Designing a minibinder against a DUF7793 domain-containing protein

The target is a DUF7793 domain-containing protein from Bacteroidota.

Target sequence: MALHFRADGILHVNVITEQEVTAEQVKETVDFTKNILKGERVPHLITTEKPYVIPNNEAREYLASKHREEISCADAYILKSLAQKIIAKFYIRINKPRIPTNFFTDNDSAIIWLKTFI

Starting binder: DEREEKLWKDLKALLKFFISDFKEFKKSAKKVLKKNGKKGNRKELEREMMAAFKDYKRRFDVFVDLILELEKEYQ

Modelled complex:
């Protein structure tokens, strides 16, 4: 995963893998982010390079957990496929993330939404 | 055409997602069997088995509902 801290205070996480996202990968990113943020919580913009990259069950459980809440005050995901949209809705209904979580198809709408949490 | 190819890729991704979720249920069911089958406590086995089935049914029902919503949007 590639991380870029934006000038507006949003953390951009770009998922560059072509395979499913694992809980191990998510945990590593959260631990790294936690070390950089030193207890602060910031809004996150999450993108994928490929339209069919999805998190597995274990990764979704971690993303919905208190571990994610420790570094993020809001998550906005950019969706590139109908499959990702369906899986996103499943994630909301089943995993029930602890922080504000929303899905968008364009970056500008996501950034506007995320800025309401700054 | 490109639209049908994209739909095919979407359907494949959703099937892979479902298969991954079913594998997690299979793993959960095996754990219930191992934990309780050796103890010989039939009542506890029945309780844990029903809980696993109900949880899987709930998740499967959500998946089915979302697939039906897909049909409405795709037209």
């Amino acid at each position: 995963m590639a991380l870029h801290f934006r000038a507006d205070g949003i953390l951009h996480v770009n998922v560059i893998t072509e395979q499913e996202v694992t809980a191990e990968q998510v945990k590593e990113t959260v631990d790294f982010t936690k070390n950089i943020l030193k207890g602060e919580r910031v809004p996150h913009l999450i993108t994928t390079e490929k339209p069919y990259v999805i998190p597995n069950n274990e990764a979704r459980e971690y993303l919905a957990s208190k571990h994610r809440e420790e570094i993020s005050c809001a998550d906005a995901y950019i969706l590139k496929s109908l499959a990702q949209k369906i899986i996103a809705k499943f994630y909301i209904r089943i995993n029930k993330p602890r922080i504000p979580t929303n899905f968008f198809t364009d970056n500008d709408s996501a950034i506007i939404w995320l800025k309401t949490f700054i | 055409d490109e639209r049908e190819e994209k739909l095919w890729k979407d359907l494949k991704a959703l099937l892979k997602f479902f298969i991954s979720d079913f594998k997690e249920f299979k793993k959960s069911a095996k754990k219930v069997l191992k934990k309780n089958g050796k103890k010989g406590n039939r009542k506890e086995l029945e309780r844990e088995m029903m809980a696993a089935f109900k949880d899987y049914k709930r998740r499967f029902d959500v998946f089915v509902d979302l697939i039906l919503e897909l049909e409405k949007e795709y037209q």

All structures and outcomes described here are computed predictions, and none has been measured in an experiment.

1. The first mutant applies E24→F to the starting binder, our initial reference. This glutamate, in helix 1, rests against the target's N57. Predicted affinity is essentially unchanged, so the reference stays. Phenylalanine also meets N57, suggesting that this contact needs no charge. Nearby, binder D21 gains a salt bridge to target R60, while binder R59 hydrogen-bonds to target N57 but approaches the like charge of R60.

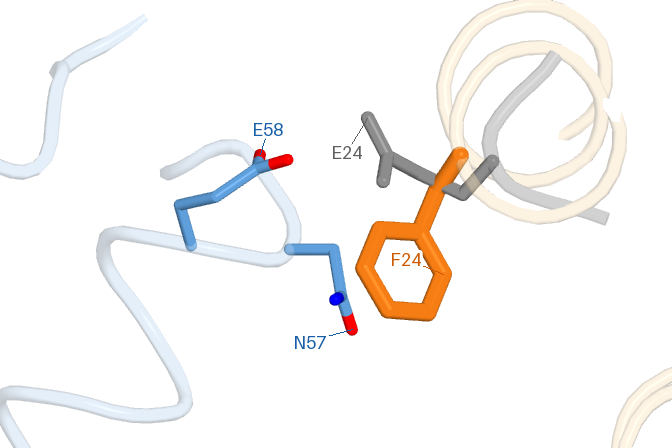
E24→F beside target N57 and E58, with the old side chain gray, the new one orange and target residues blue. These views use one predicted model apiece and draw its polar contacts as dashes; the text follows the consensus of the predictions, so the two can differ.

2. L14→V shortens a helix 1 leucine that touches target A83, I86 and I87. The mutant ranks about level with the reference and is not kept. Valine no longer reaches I87, and binder D65 gains a salt bridge to target R93. The remaining nonpolar contacts may be enough here.

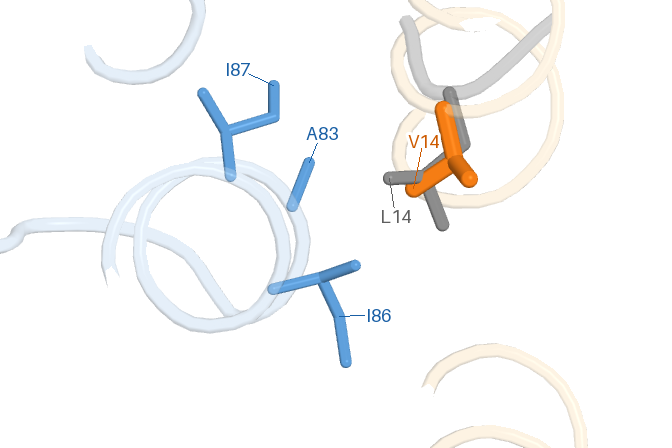
L14→V with target A83, I86 and I87.

3. In helix 2, D65→W replaces an aspartate that only grazes target R93. The edit is expected to hurt and is dropped. Tryptophan finds no stable partner and, among other shifts, binder E69 loses its salt bridge to R93. Removing negative charge near that arginine, with no packing in return, may explain the cost.

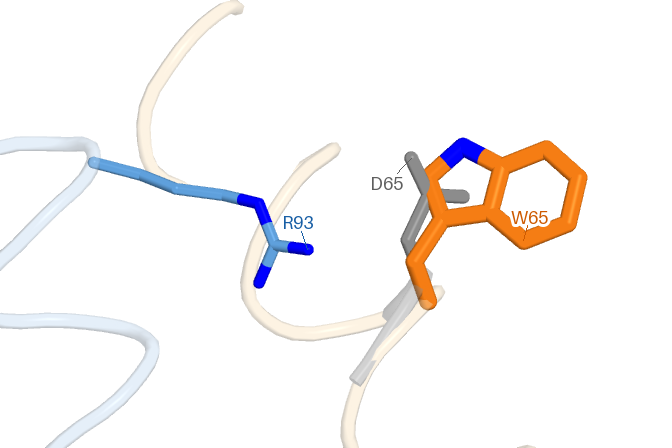
D65→W with target R93.

4. D10→L changes a helix 1 aspartate that lies against target Y52, L82 and A83, hydrogen-bonding to Y52 and the A83 backbone. The predicted loss is large, and the reference stands. The complex cannot be modelled reliably, so the new contacts are unknown. Leucine's side chain is similar in size but cannot accept hydrogen bonds, which this site probably requires.

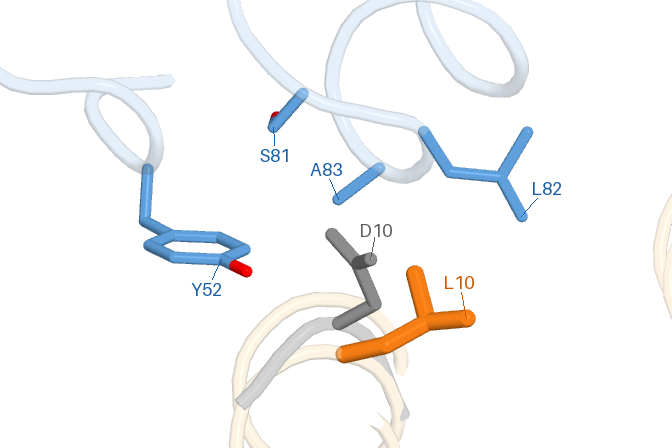
D10→L with target Y52, S81, L82 and A83.

5. A13→V enlarges a helix 1 alanine whose only partner is target Y52. This mutant scores above the reference and replaces it. Valine keeps Y52 and also reaches target I54 and A83, so its extra methyl groups likely fill spare nonpolar space. Binder D10 loses its hydrogen bond to Y52, suggesting that its bond to the target backbone is the more important one.

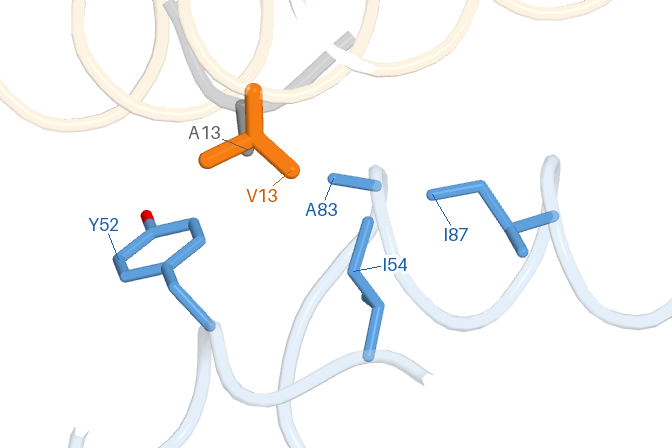
A13→V with target Y52, I54, A83 and I87.

6. S20→L + R58→F + F63→W + E69→S spans both helices. The backbone of binder S20 hydrogen-bonds to target N57, R58 brushes target R93 and I94, F63 meets target F90, and E69 pairs with target K89. The mutant ranks far lower and is discarded. F58 settles against I94, but L20, W63 and S69 make only glancing contacts, and binder E73 loses its salt bridge to target K85. Weaker packing and lost charge pairs may both contribute, though no single edit can be blamed.

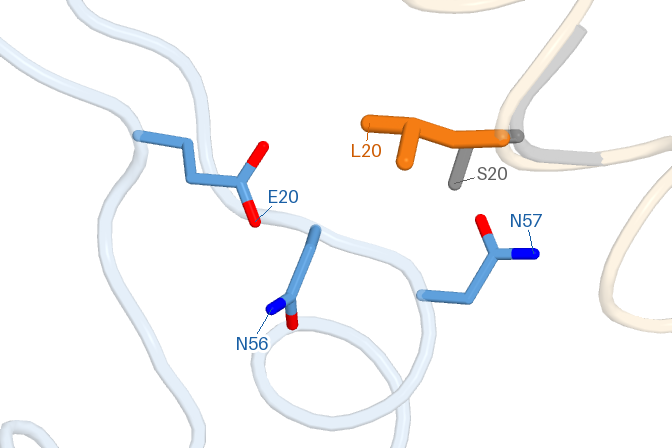
S20→L with target E20, N56 and N57.

7. R59→Q removes the charge from a helix 2 arginine lying across target F90 and I94. Predicted affinity is lower, so arginine stays. Glutamine touches the same residues, while the bridge from binder E73 to target K85 disappears. The longer arginine may cover this nonpolar patch better, although the local contacts do not show why it is preferred.

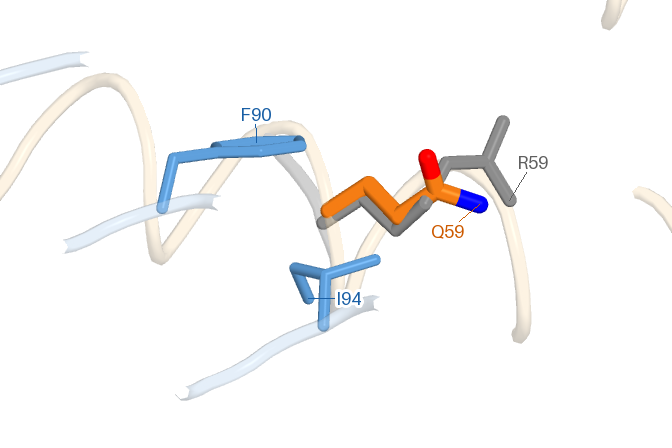
R59→Q with target F90 and I94.

8. L66→N puts a polar amide in place of a helix 2 leucine nestled among target I86, K89 and F90. The result is a predicted loss, and the edit is left behind. Asparagine hydrogen-bonds to the I86 backbone and still touches K89, but gives up packing against I86 and F90. Binder E73 again loses its bridge to target K85. The hydrogen bond apparently cannot repay the lost hydrophobic contact.

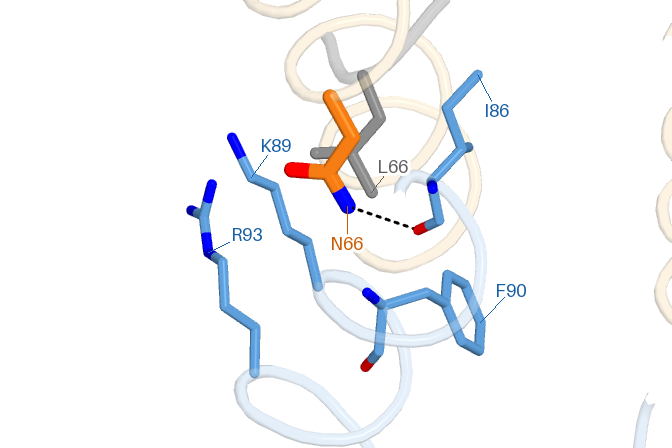
L66→N with target I86, K89, F90 and R93.

9. R59→K exchanges the arginine on target F90 and I94 for another positive residue. It scores below the reference and is not adopted. Lysine keeps both partners and binder D21 pairs with target R60, but binder E73 and Y74 lose their contacts with target K85 and L82, respectively. Since glutamine also ranks lower, arginine's long reach and flat guanidinium group may matter more than charge alone.

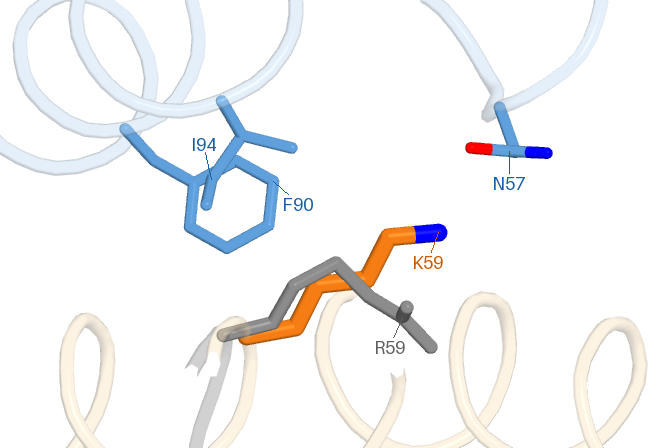
R59→K with target N57, F90 and I94.

10. D10→K + S20→G + R59→G + E69→I alters residues that respectively engage the target's A83 backbone, N57, the F90 and I94 patch, and K89. Predicted affinity is far lower, and the reference is unchanged. No dependable binding geometry emerges. Lysine, like leucine, cannot take over aspartate's role as a hydrogen-bond acceptor, and glycines tend to destabilize helices, but these possible causes cannot be separated.

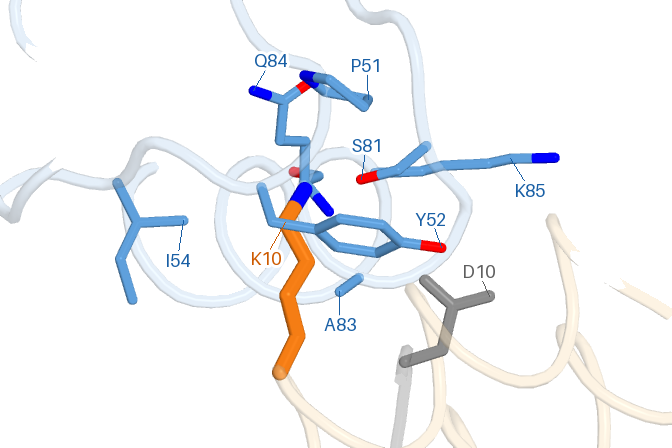
D10→K, overlaid on the reference pose, with target residues including Y52, S81 and A83.

11. L14→R + F17→M + F63→H + L66→Q changes the middle of the interface. Binder L14 and F17 together cover target I54, R60, A83, I86, I87 and F90, while binder F63 and L66 meet F90 from helix 2. The set brings a large predicted loss and is dropped. The binder's placement becomes too uncertain to assign contacts. Introducing charged and polar groups against a mostly hydrophobic surface is a plausible cause.

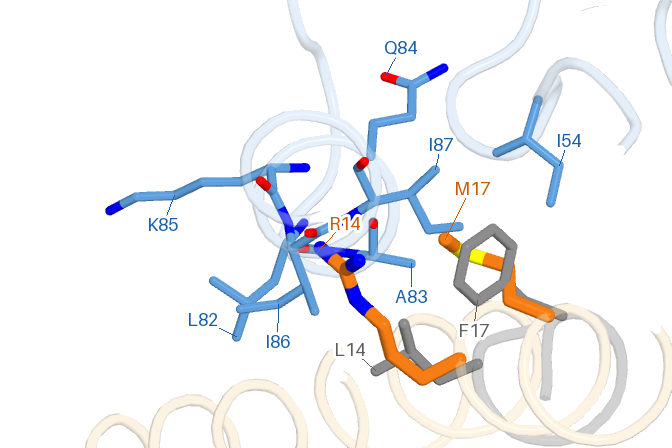
F17→M + L14→R, overlaid on the reference pose, with target residues including I54, A83, I86 and I87.

12. F17→Y + R59→N + L66→M + E69→M edits three binder residues surrounding target F90, plus the glutamate paired with target K89. The mutant scores far below the reference, which stays. Y17 hydrogen-bonds to target R60 but leaves I54 and F90, and N59 has no lasting contact. Both methionines lie against target I86 and F90, yet their packing seems insufficient to offset the combined losses.

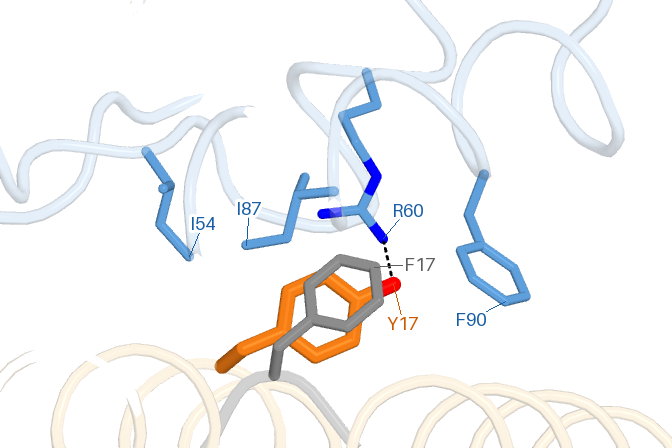
F17→Y with target I54, R60, I87 and F90.

13. K6→R + K9→E + F63→I + L66→Y changes two helix 1 lysines that contact target Y52 and two helix 2 residues that share target F90. The combination is expected to hurt greatly and is not kept. It yields no trustworthy model of the complex. Tyrosine might crowd position 66 while isoleucine removes an aromatic contact, but there are no contacts to confirm this.

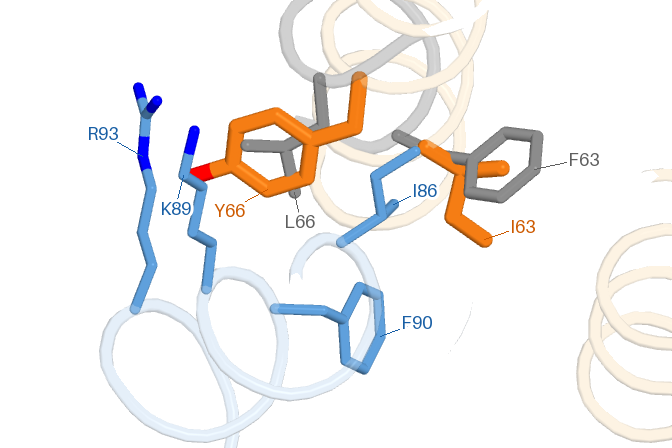
L66→Y + F63→I with target I86, K89, F90 and R93.

14. D21→L replaces a helix 1 aspartate that just skims target N57 and F90. The result is a predicted gain, and this mutant becomes the reference. Leucine rests on F90, probably suiting the ring better than a carboxylate that prefers water. Binder D10 adds a hydrogen bond to the target's L82 backbone, and binder F63 takes over from L66 against target I86. Some contacts lapse, including the bridge from binder E69 to target K89.

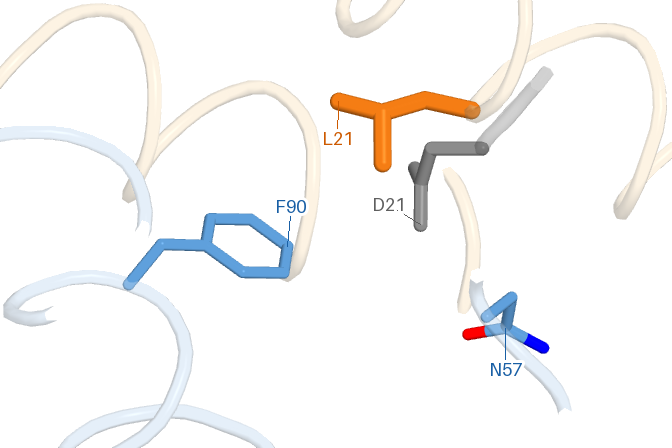
D21→L with target N57 and F90.

15. D10→N + E24→F + S28→K + L70→E involves both helices. Binder D10 bonds to the backbone of target L82 and A83, and E24 bonds to target N57 close to the like-charged E58. Binder S28 has no regular partner, and L70 touches target L82 and I86. The mutant ranks higher, and all four edits enter the reference. N10 preserves the backbone bonds, F24 meets target N57 and E61, and K28 remains free. E70 retains leucine's partners and adds salt bridges to target K85 and K89, while binder E73 loses its bridge to K89. The new charge pairs and relief of repulsion are plausible contributors, though E24→F alone was neutral earlier and no edit can take sole credit.

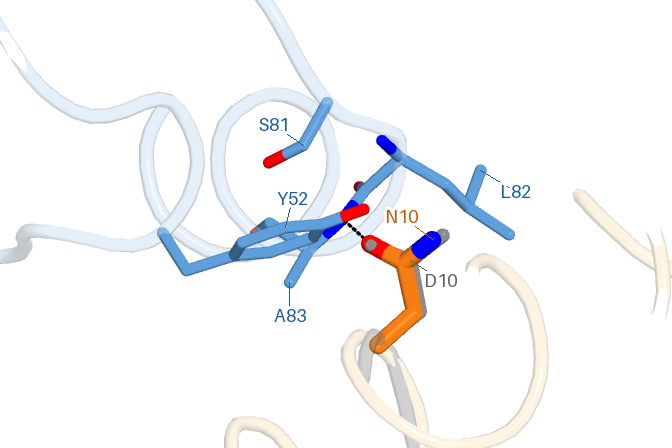
D10→N with target Y52, S81, L82 and A83.

16. S20→G removes the side chain of a helix 1 serine whose backbone hydrogen-bonds to target N57. There is no clear predicted change, and serine is retained. Glycine makes the same bond, and binder F24 additionally touches target E58. An interaction made by the backbone presumably has little need for the serine hydroxyl.

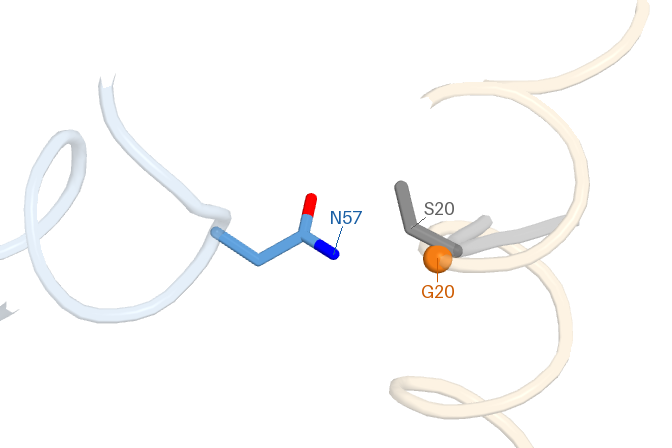
S20→G with target N57.

17. L66→I moves the branch point of the leucine that now touches target K89 and F90. The mutant scores about even with the reference and is not carried forward. Isoleucine keeps these partners and adds target I86 and R93, so more contacts need not mean higher predicted affinity. Set beside asparagine, this suggests that nonpolar character matters more here than exact branching.

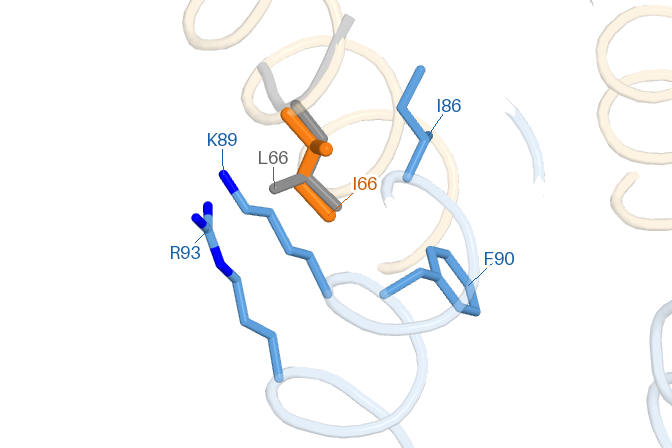
L66→I with target I86, K89, F90 and R93.

18. D65→E lengthens the helix 2 aspartate that lightly touches target R93. Predicted affinity holds steady, as does the reference. Glutamate forms a salt bridge with R93, but the cost of shedding water and ordering a flexible side chain may cancel the benefit.

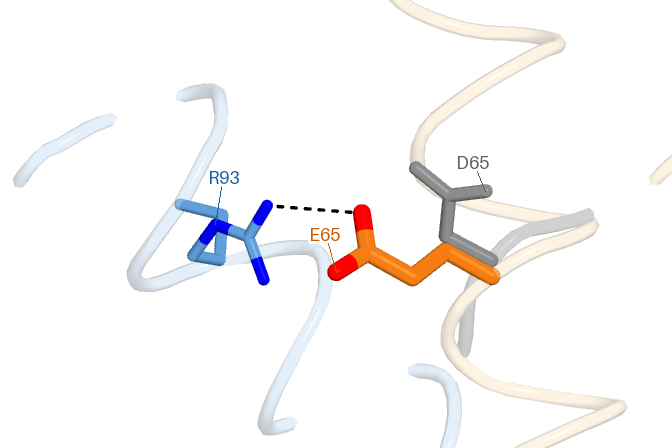
D65→E with target R93.

The best design overall is mutant 15, which carries D10→N + A13→V + D21→L + E24→F + S28→K + L70→E. It ranks far above the starting binder, and its interface is predicted with confidence.

Final binder: DEREEKLWKNLKVLLKFFISLFKFFKKKAKKVLKKNGKKGNRKELEREMMAAFKDYKRRFDVFVDLILEEEKEYQ

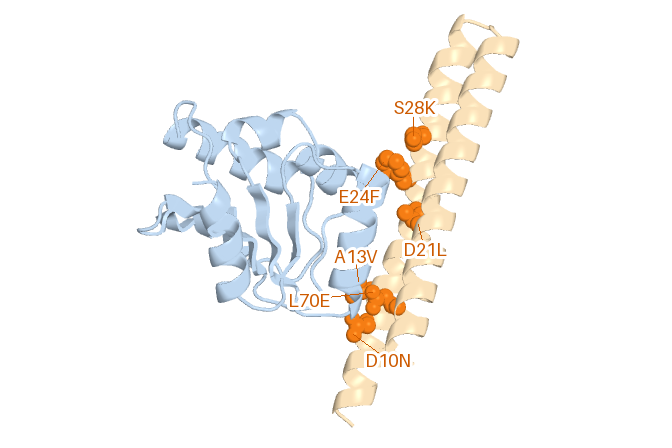
The whole final complex, with the target pale blue, the binder pale orange and side chains that differ from the start as orange spheres.

Against this target, the predictions favor a hydrophobic center with polar partners around it. On binder helix 1, V13, L14 and F17 cover target Y52, I54, A83, I86 and I87. Binder F17, L21, R59, V62, F63 and L66 surround target F90. The clearest individual predicted gains come from valine at 13 and leucine at 21. Position 14 tolerates valine, position 66 accepts leucine or isoleucine, and position 59 prefers arginine to lysine or glutamine.

Around that center, the predictions favor a small hydrogen-bond acceptor, aspartate or asparagine, at binder position 10, facing the backbone of target L82 and A83. Glutamates at binder positions 69, 70 and 73 complement target K85, K89 and R93, although their separate contributions are untested. The changes to avoid are removing the acceptor at 10, placing tryptophan at 65, and making the hydrophobic center polar, whether at 66 alone or at several positions together.